The target is serine/threonine-protein kinase B from Roseovarius.

Target sequence: MTRPLALAACLMALATPTFSDSTELSDTGSCPGCDLTKAAFAGQAFVGANLIGATLEDSDFSTTDLFLAQLDEARADRINLRNASLKAATFVGASLRDADFRGADLSGARLKDADITNARFDGAILCNTVMPDGELSRETCR

Starting minibinder sequence: RIINVVRRAPDDENPYMFELSDVPNLRLLLARFAGDPDVTFEISFGDRTKEVPASDANWVLDEVLEEFANQ

All structures and binding outcomes described here are computed predictions, not measurements.

## Trial 1: D22E

D22E is predicted to strengthen binding greatly. Position 22 lies in a binder loop, where aspartate and glutamate both form a salt bridge with target K87. Since the partner is the same, the contacts alone don't explain the gain, though the extra methylene may let the side chain reach the lysine with less strain. The change is carried forward.

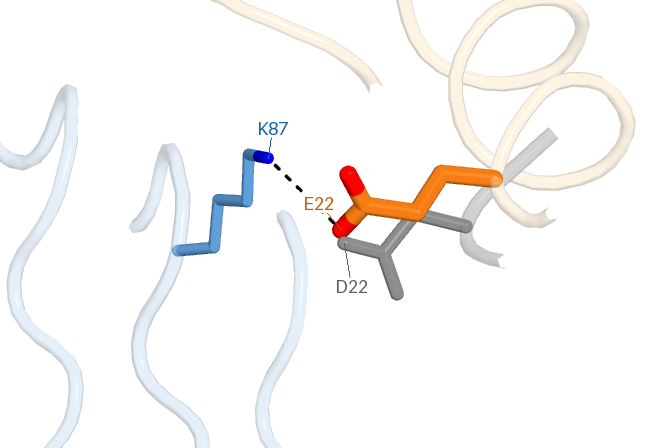
D22E beside target K87, with the old side chain in gray, the new one in orange and the target residue in blue. These views use one predicted model apiece and draw its polar contacts as dashes; the text follows the consensus of the predictions, so the two can differ.

## Trial 2: L29V

With L29V, predicted binding is sharply reduced. L29, in the binder's first helix, rests against target L68, and the valine variant cannot be placed reliably on the target. Valine is shorter and less comfortable in a helix, so the cost could come from lost packing, a less stable helix or both. L29 stays.

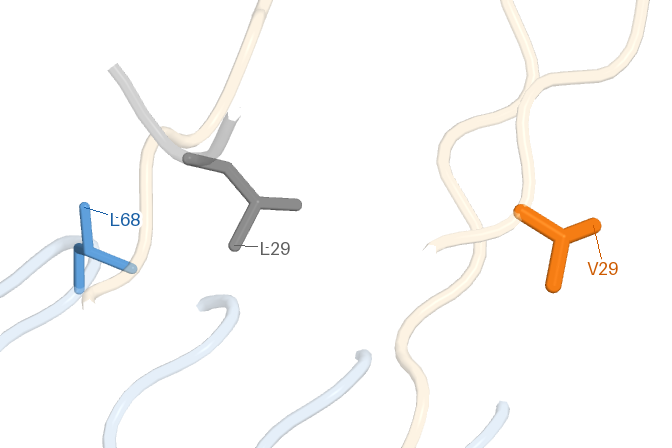
L29V near target L68, with the variant superimposed on the earlier design's pose.

## Trial 3: A9S

A9S, in the binder's first strand, is predicted to be neutral. Neither residue makes a lasting contact with the target, so the added hydroxyl presumably has nothing there to engage or disturb. The running best keeps alanine.

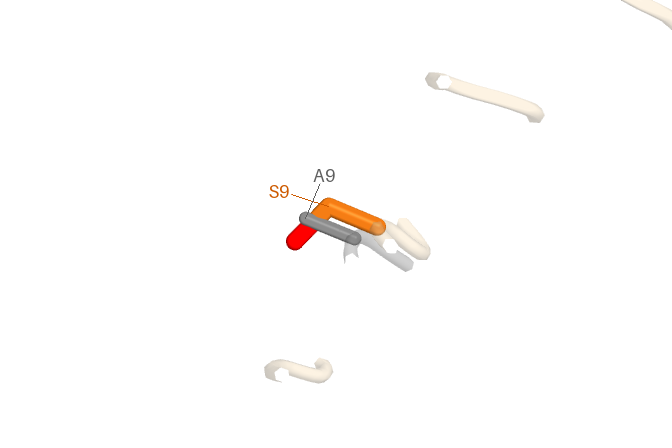
A9S, with no target residue near enough to be drawn.

## Trial 4: M17F/E22L

Together, M17F/E22L are predicted to be highly deleterious. In the running best, M17 on the second strand makes a backbone hydrogen bond to target K87 and lies against target C141, while E22 pairs with the K87 charge. The variant has no dependable bound pose. Leucine cannot form the salt bridge, and a rigid ring may fit poorly where methionine sits, but the two effects cannot be separated. Neither change is kept.

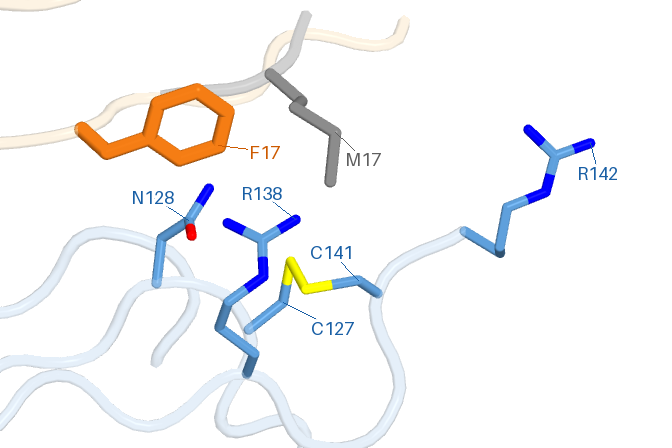
M17F overlaid on the earlier design's pose, with target C127, N128, R138, C141 and R142.

## Trial 5: M17E/N25R

M17E/N25R is predicted to boost binding. Binder E17 retains the backbone hydrogen bond to target K87 and trades the C141 contact for a salt bridge with R138. On the first helix, R25 lies against target F67, as the asparagine does, and adds a salt bridge with target D65. Binder L28 also settles against F67.

Each new charge thus meets an opposite one, a plausible source of the gain, although this trial cannot divide the credit. Both changes join the running best.

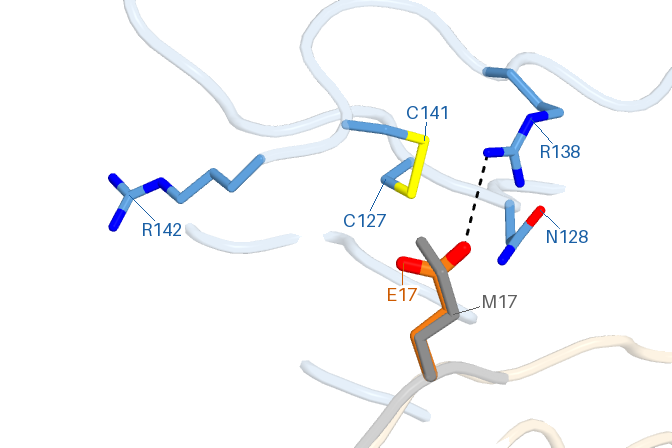
M17E among target C127, N128, R138, C141 and R142.

## Trial 6: R32V

R32V is predicted to weaken binding severely. From the first helix, R32 donates hydrogen bonds to the backbone of target G48 and L68 and packs against L68 and Q70. Valine only grazes L68, and a new contact between binder L28 and target L68 does not compensate. These target loops appear to need a long side chain with hydrogen bond donors at its tip. R32 is retained.

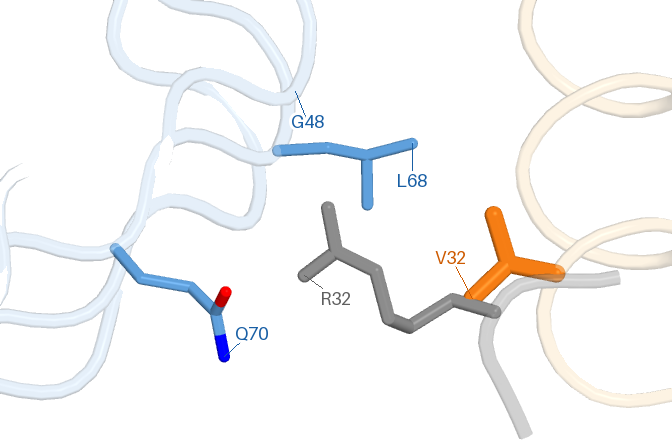
R32V with target G48, L68 and Q70.

## Trial 7: R25T

Predicted binding is greatly reduced by R25T. The arginine engages both D65 and F67 on the target, whereas the threonine variant has no clear binding orientation. A short, uncharged side chain probably cannot do both jobs, and its β-branch suits a helix poorly. The running best is unchanged.

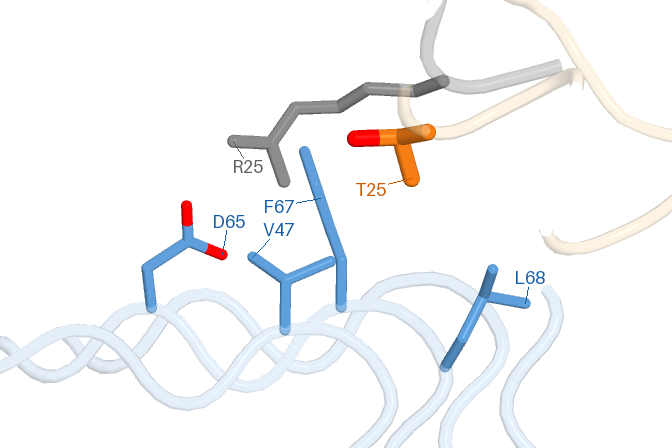
R25T near target V47, D65, F67 and L68.

## Trial 8: R25V

R25V is also predicted to be very harmful, and again the binder's placement is uncertain. Valine has roughly threonine's shape, with a methyl in place of the hydroxyl, so added hydrophobicity near target F67 does not seem to replace arginine's reach and its pairing with D65. Arginine stays.

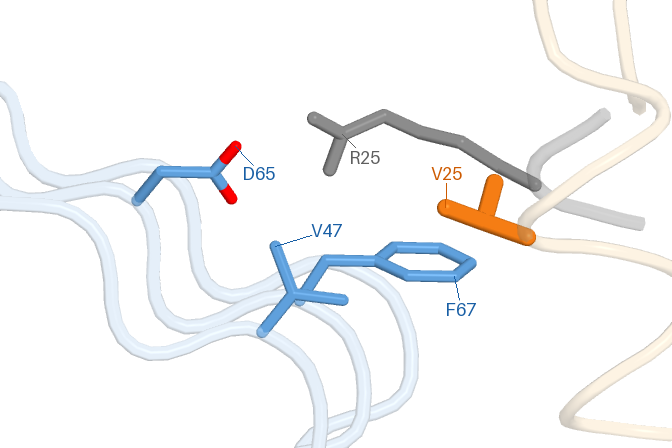
R25V alongside target V47, D65 and F67.

## Trial 9: R7W/L28I

The pair R7W/L28I is predicted to diminish binding markedly. On the first strand, tryptophan replaces a positive charge close to target R110 and packs against that residue. On the helix, isoleucine touches target F67 just as leucine does. These contacts don't account for the loss. The bulky indole or the β-branched isoleucine could be responsible, and both are dropped.

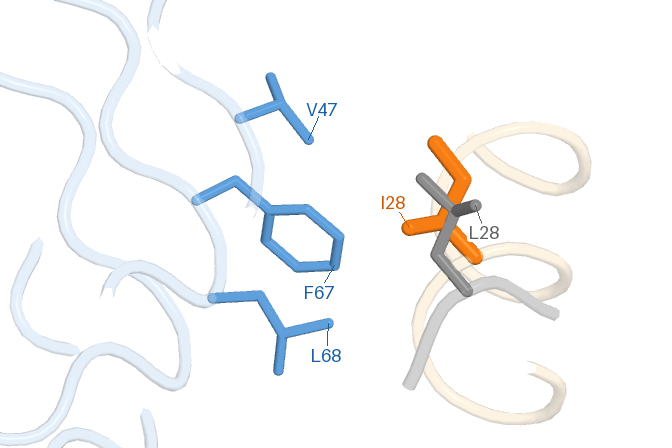
L28I with target V47, F67 and L68.

## Trial 10: P15H

Predicted binding is essentially unchanged with P15H. At this position on the binder's second strand, proline and histidine both lie against target N128 and L136, suggesting that this surface accepts either ring and does not depend on proline's rigidity. The running best keeps P15.

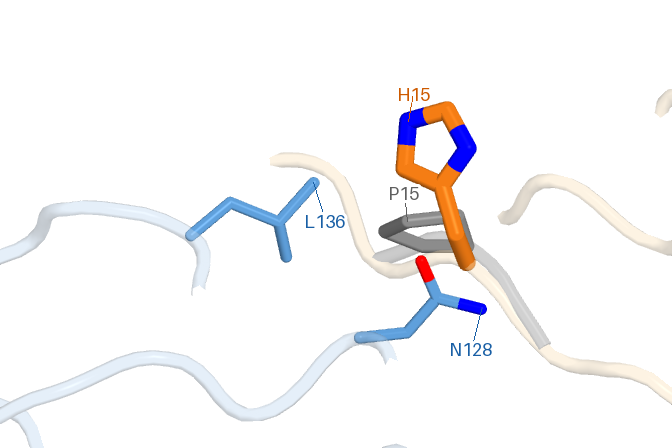
P15H next to target N128 and L136.

## Trial 11: F18H

F18H is predicted to be strongly deleterious. F18, on the second strand, packs against target F67 and K87, and with histidine no reliable complex emerges. A phenyl ring suits an aromatic neighbour and the aliphatic stem of a lysine, and the smaller, more polar imidazole is probably a poor match for that surface. F18 remains.

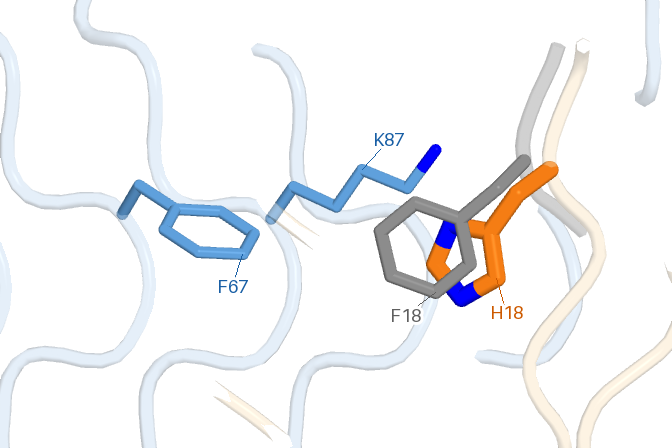
F18H placed on the earlier design's pose, beside target F67 and K87.

## Trial 12: E13Q/R25K

E13Q/R25K is predicted to be harmless, with no clear gain. Binder residue 13, on the second strand, only brushes target R110 in either form. K25 preserves the salt bridge with target D65 and the packing against F67, although binder L28 loses its F67 contact. Barring offsetting effects, another long, positive side chain can apparently stand in for arginine. Neither change is carried forward.

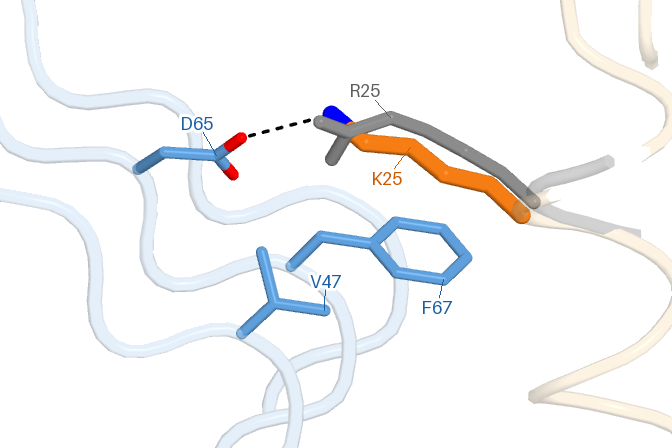
R25K with target V47, D65 and F67.

## Trial 13: E22Q

E22Q is predicted to weaken binding. Glutamine has glutamate's length without its charge, and the loop's salt bridge with target K87 dwindles to a glancing contact. Taken with D22E, this suggests that both reach and negative charge matter here. E22 is kept.

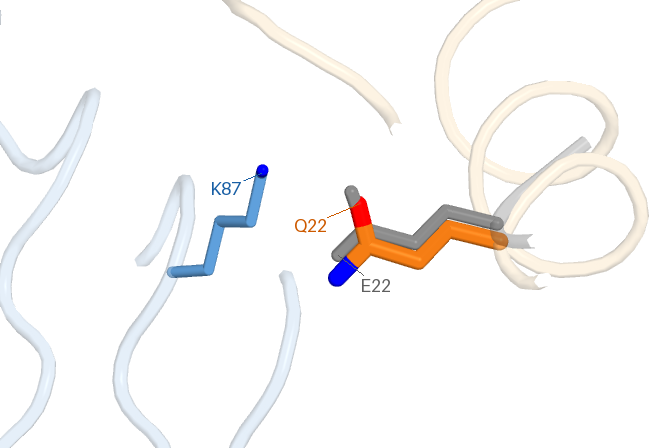
E22Q beside target K87.

## Trial 14: L28F

With L28F, predicted binding is reduced. Leucine on the binder helix touches target F67, while phenylalanine spreads across V47, G48, F67 and L68. The broader contact does not explain the loss, though the ring may crowd a patch that binder L29 and R32 also use. Touching more of the target need not mean fitting it better, and L28 stays.

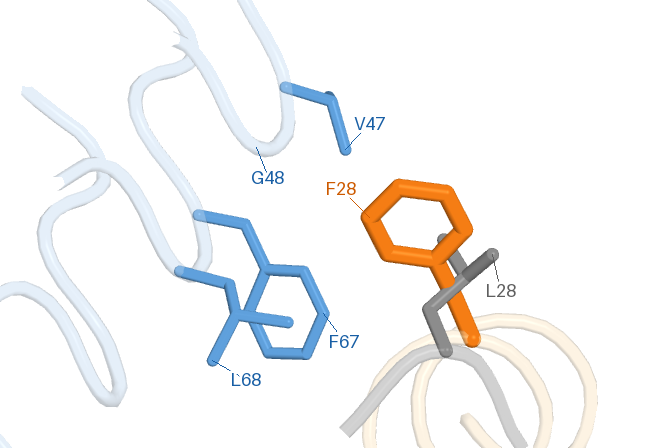
L28F among target V47, G48, F67 and L68.

## Trial 15: R7K

R7K leaves predicted binding about the same. Binder R7 holds its positive charge near target R110, whereas lysine makes no persistent contact with the target. Losing that close approach brings no evident benefit, so any repulsion is probably minor. The running best retains R7.

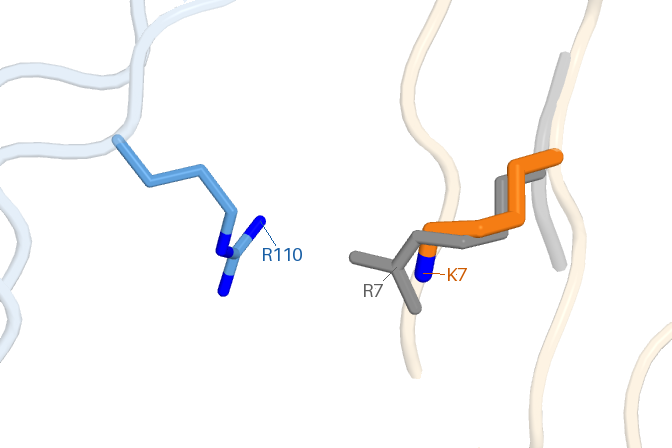
R7K with target R110.

## Trial 16: R25W

R25W is predicted to diminish binding substantially. Tryptophan still lies against target F67, but the salt bridge with D65 is gone. Aromatic packing appears to be no substitute for the charge pair, and the broad, rigid indole may carry a further cost in fit. The change is discarded.

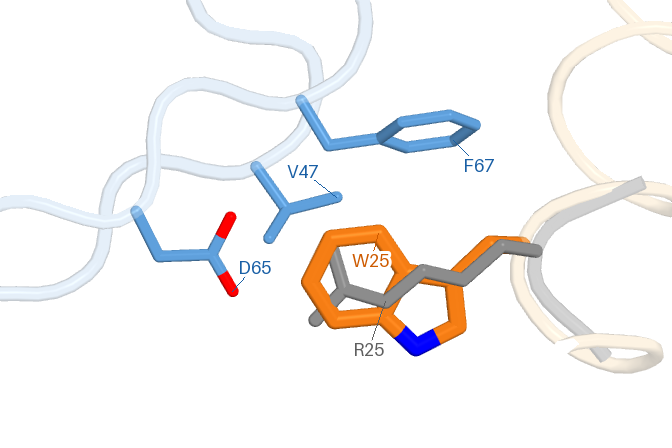
R25W near target V47, D65 and F67.

## Trial 17: R25N

R25N, a return to the starting residue, is predicted to be harmful. Asparagine keeps contact with target F67 but forms no salt bridge with D65, and binder L28 no longer packs against F67. Because E17 is still present, this comparison isolates a benefit from R25, while leaving open how much M17E contributes. R25 stays in place.

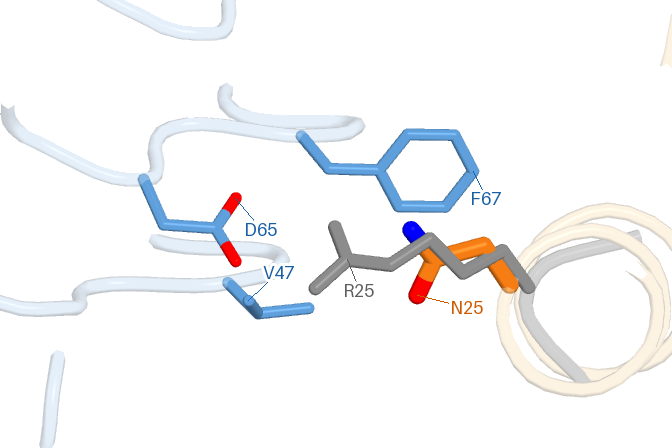
R25N alongside target V47, D65 and F67.

## Trial 18: N14Q

Predicted binding is improved by N14Q. On the second strand, N14 hydrogen bonds to the backbone of target G108, and both hydrogen bonds to and packs against R110. Glutamine keeps both R110 interactions, rests against G108 and makes its backbone hydrogen bond with target N128 instead. The extra methylene seems to let the amide span this part of the site more fully. Q14 enters the running best.

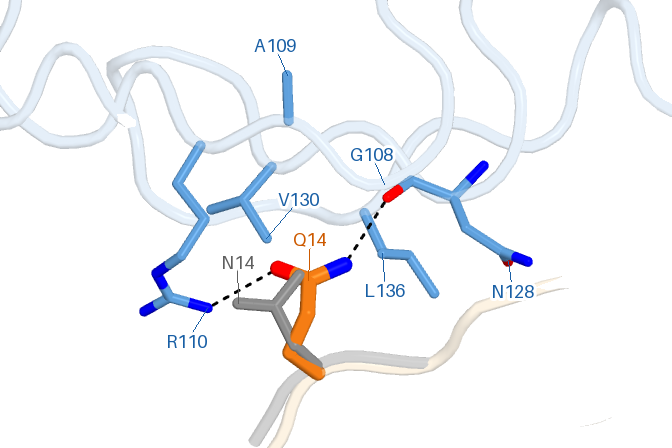
N14Q among target G108, A109, R110, N128, V130 and L136.

## Trial 19: R25M

R25M is predicted to weaken binding relative to the new running best. Methionine maintains the packing against target F67 but cannot pair with D65, and it is not adopted. Every uncharged residue tried here falls short of arginine, which points to the salt bridge. Methionine and asparagine lose less than threonine, valine and tryptophan, perhaps because they are neither β-branched nor bulky.

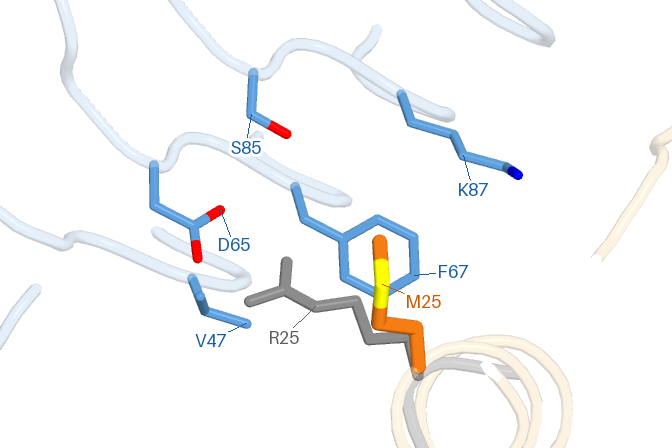
R25M with target V47, D65, F67, S85 and K87.

## The overall best design

The best design carries N14Q/M17E/D22E/N25R. It is predicted to bind far more strongly than the start, and its interface is modelled with confidence.

Final sequence: RIINVVRRAPDDEQPYEFELSEVPRLRLLLARFAGDPDVTFEISFGDRTKEVPASDANWVLDEVLEEFANQ

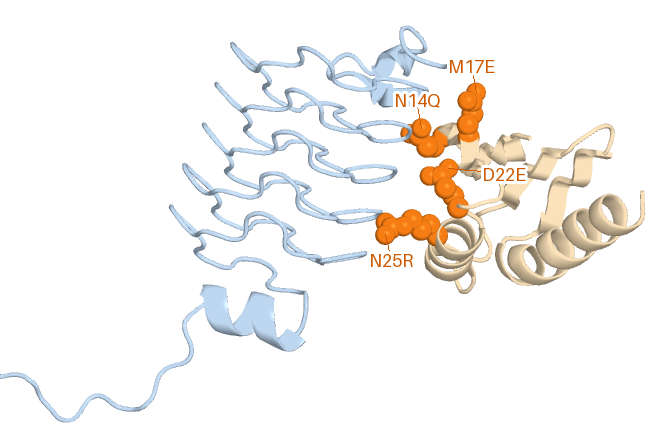
The whole final complex, with the target in pale blue, the binder in pale orange and the side chains changed by N14Q/M17E/D22E/N25R as orange spheres.

## What this target wants from a binder

The predictions favor a binder whose second strand, first helix and intervening loop combine hydrophobic packing with well-placed charges. Binder F18 and L28 cover target F67, and binder L29 covers target L68. Among the residues compared, phenylalanine is preferred at 18 and leucine at 28 and 29.

Around this patch, long polar side chains do best. Position 22 favors glutamate to meet target K87. Position 25 favors arginine, or probably lysine, to lie on target F67 while pairing with D65. Arginine at 32 bonds to the target backbone at G48 and L68, and glutamine at 14 links target R110 and N128. Binder D12 and E17 pair with target R110 and R138, and binder Y16 packs against target A88 and G108, though their individual contributions are untested.

The mild changes A9S, R7K and P15H are tolerated, as E13Q appears to be. The predictions argue against removing the charge at 22 or 25, shortening the side chain at 14 or 22, placing short β-branched residues at 25, 29 or 32, making the ring at 18 polar, or enlarging 28 to phenylalanine.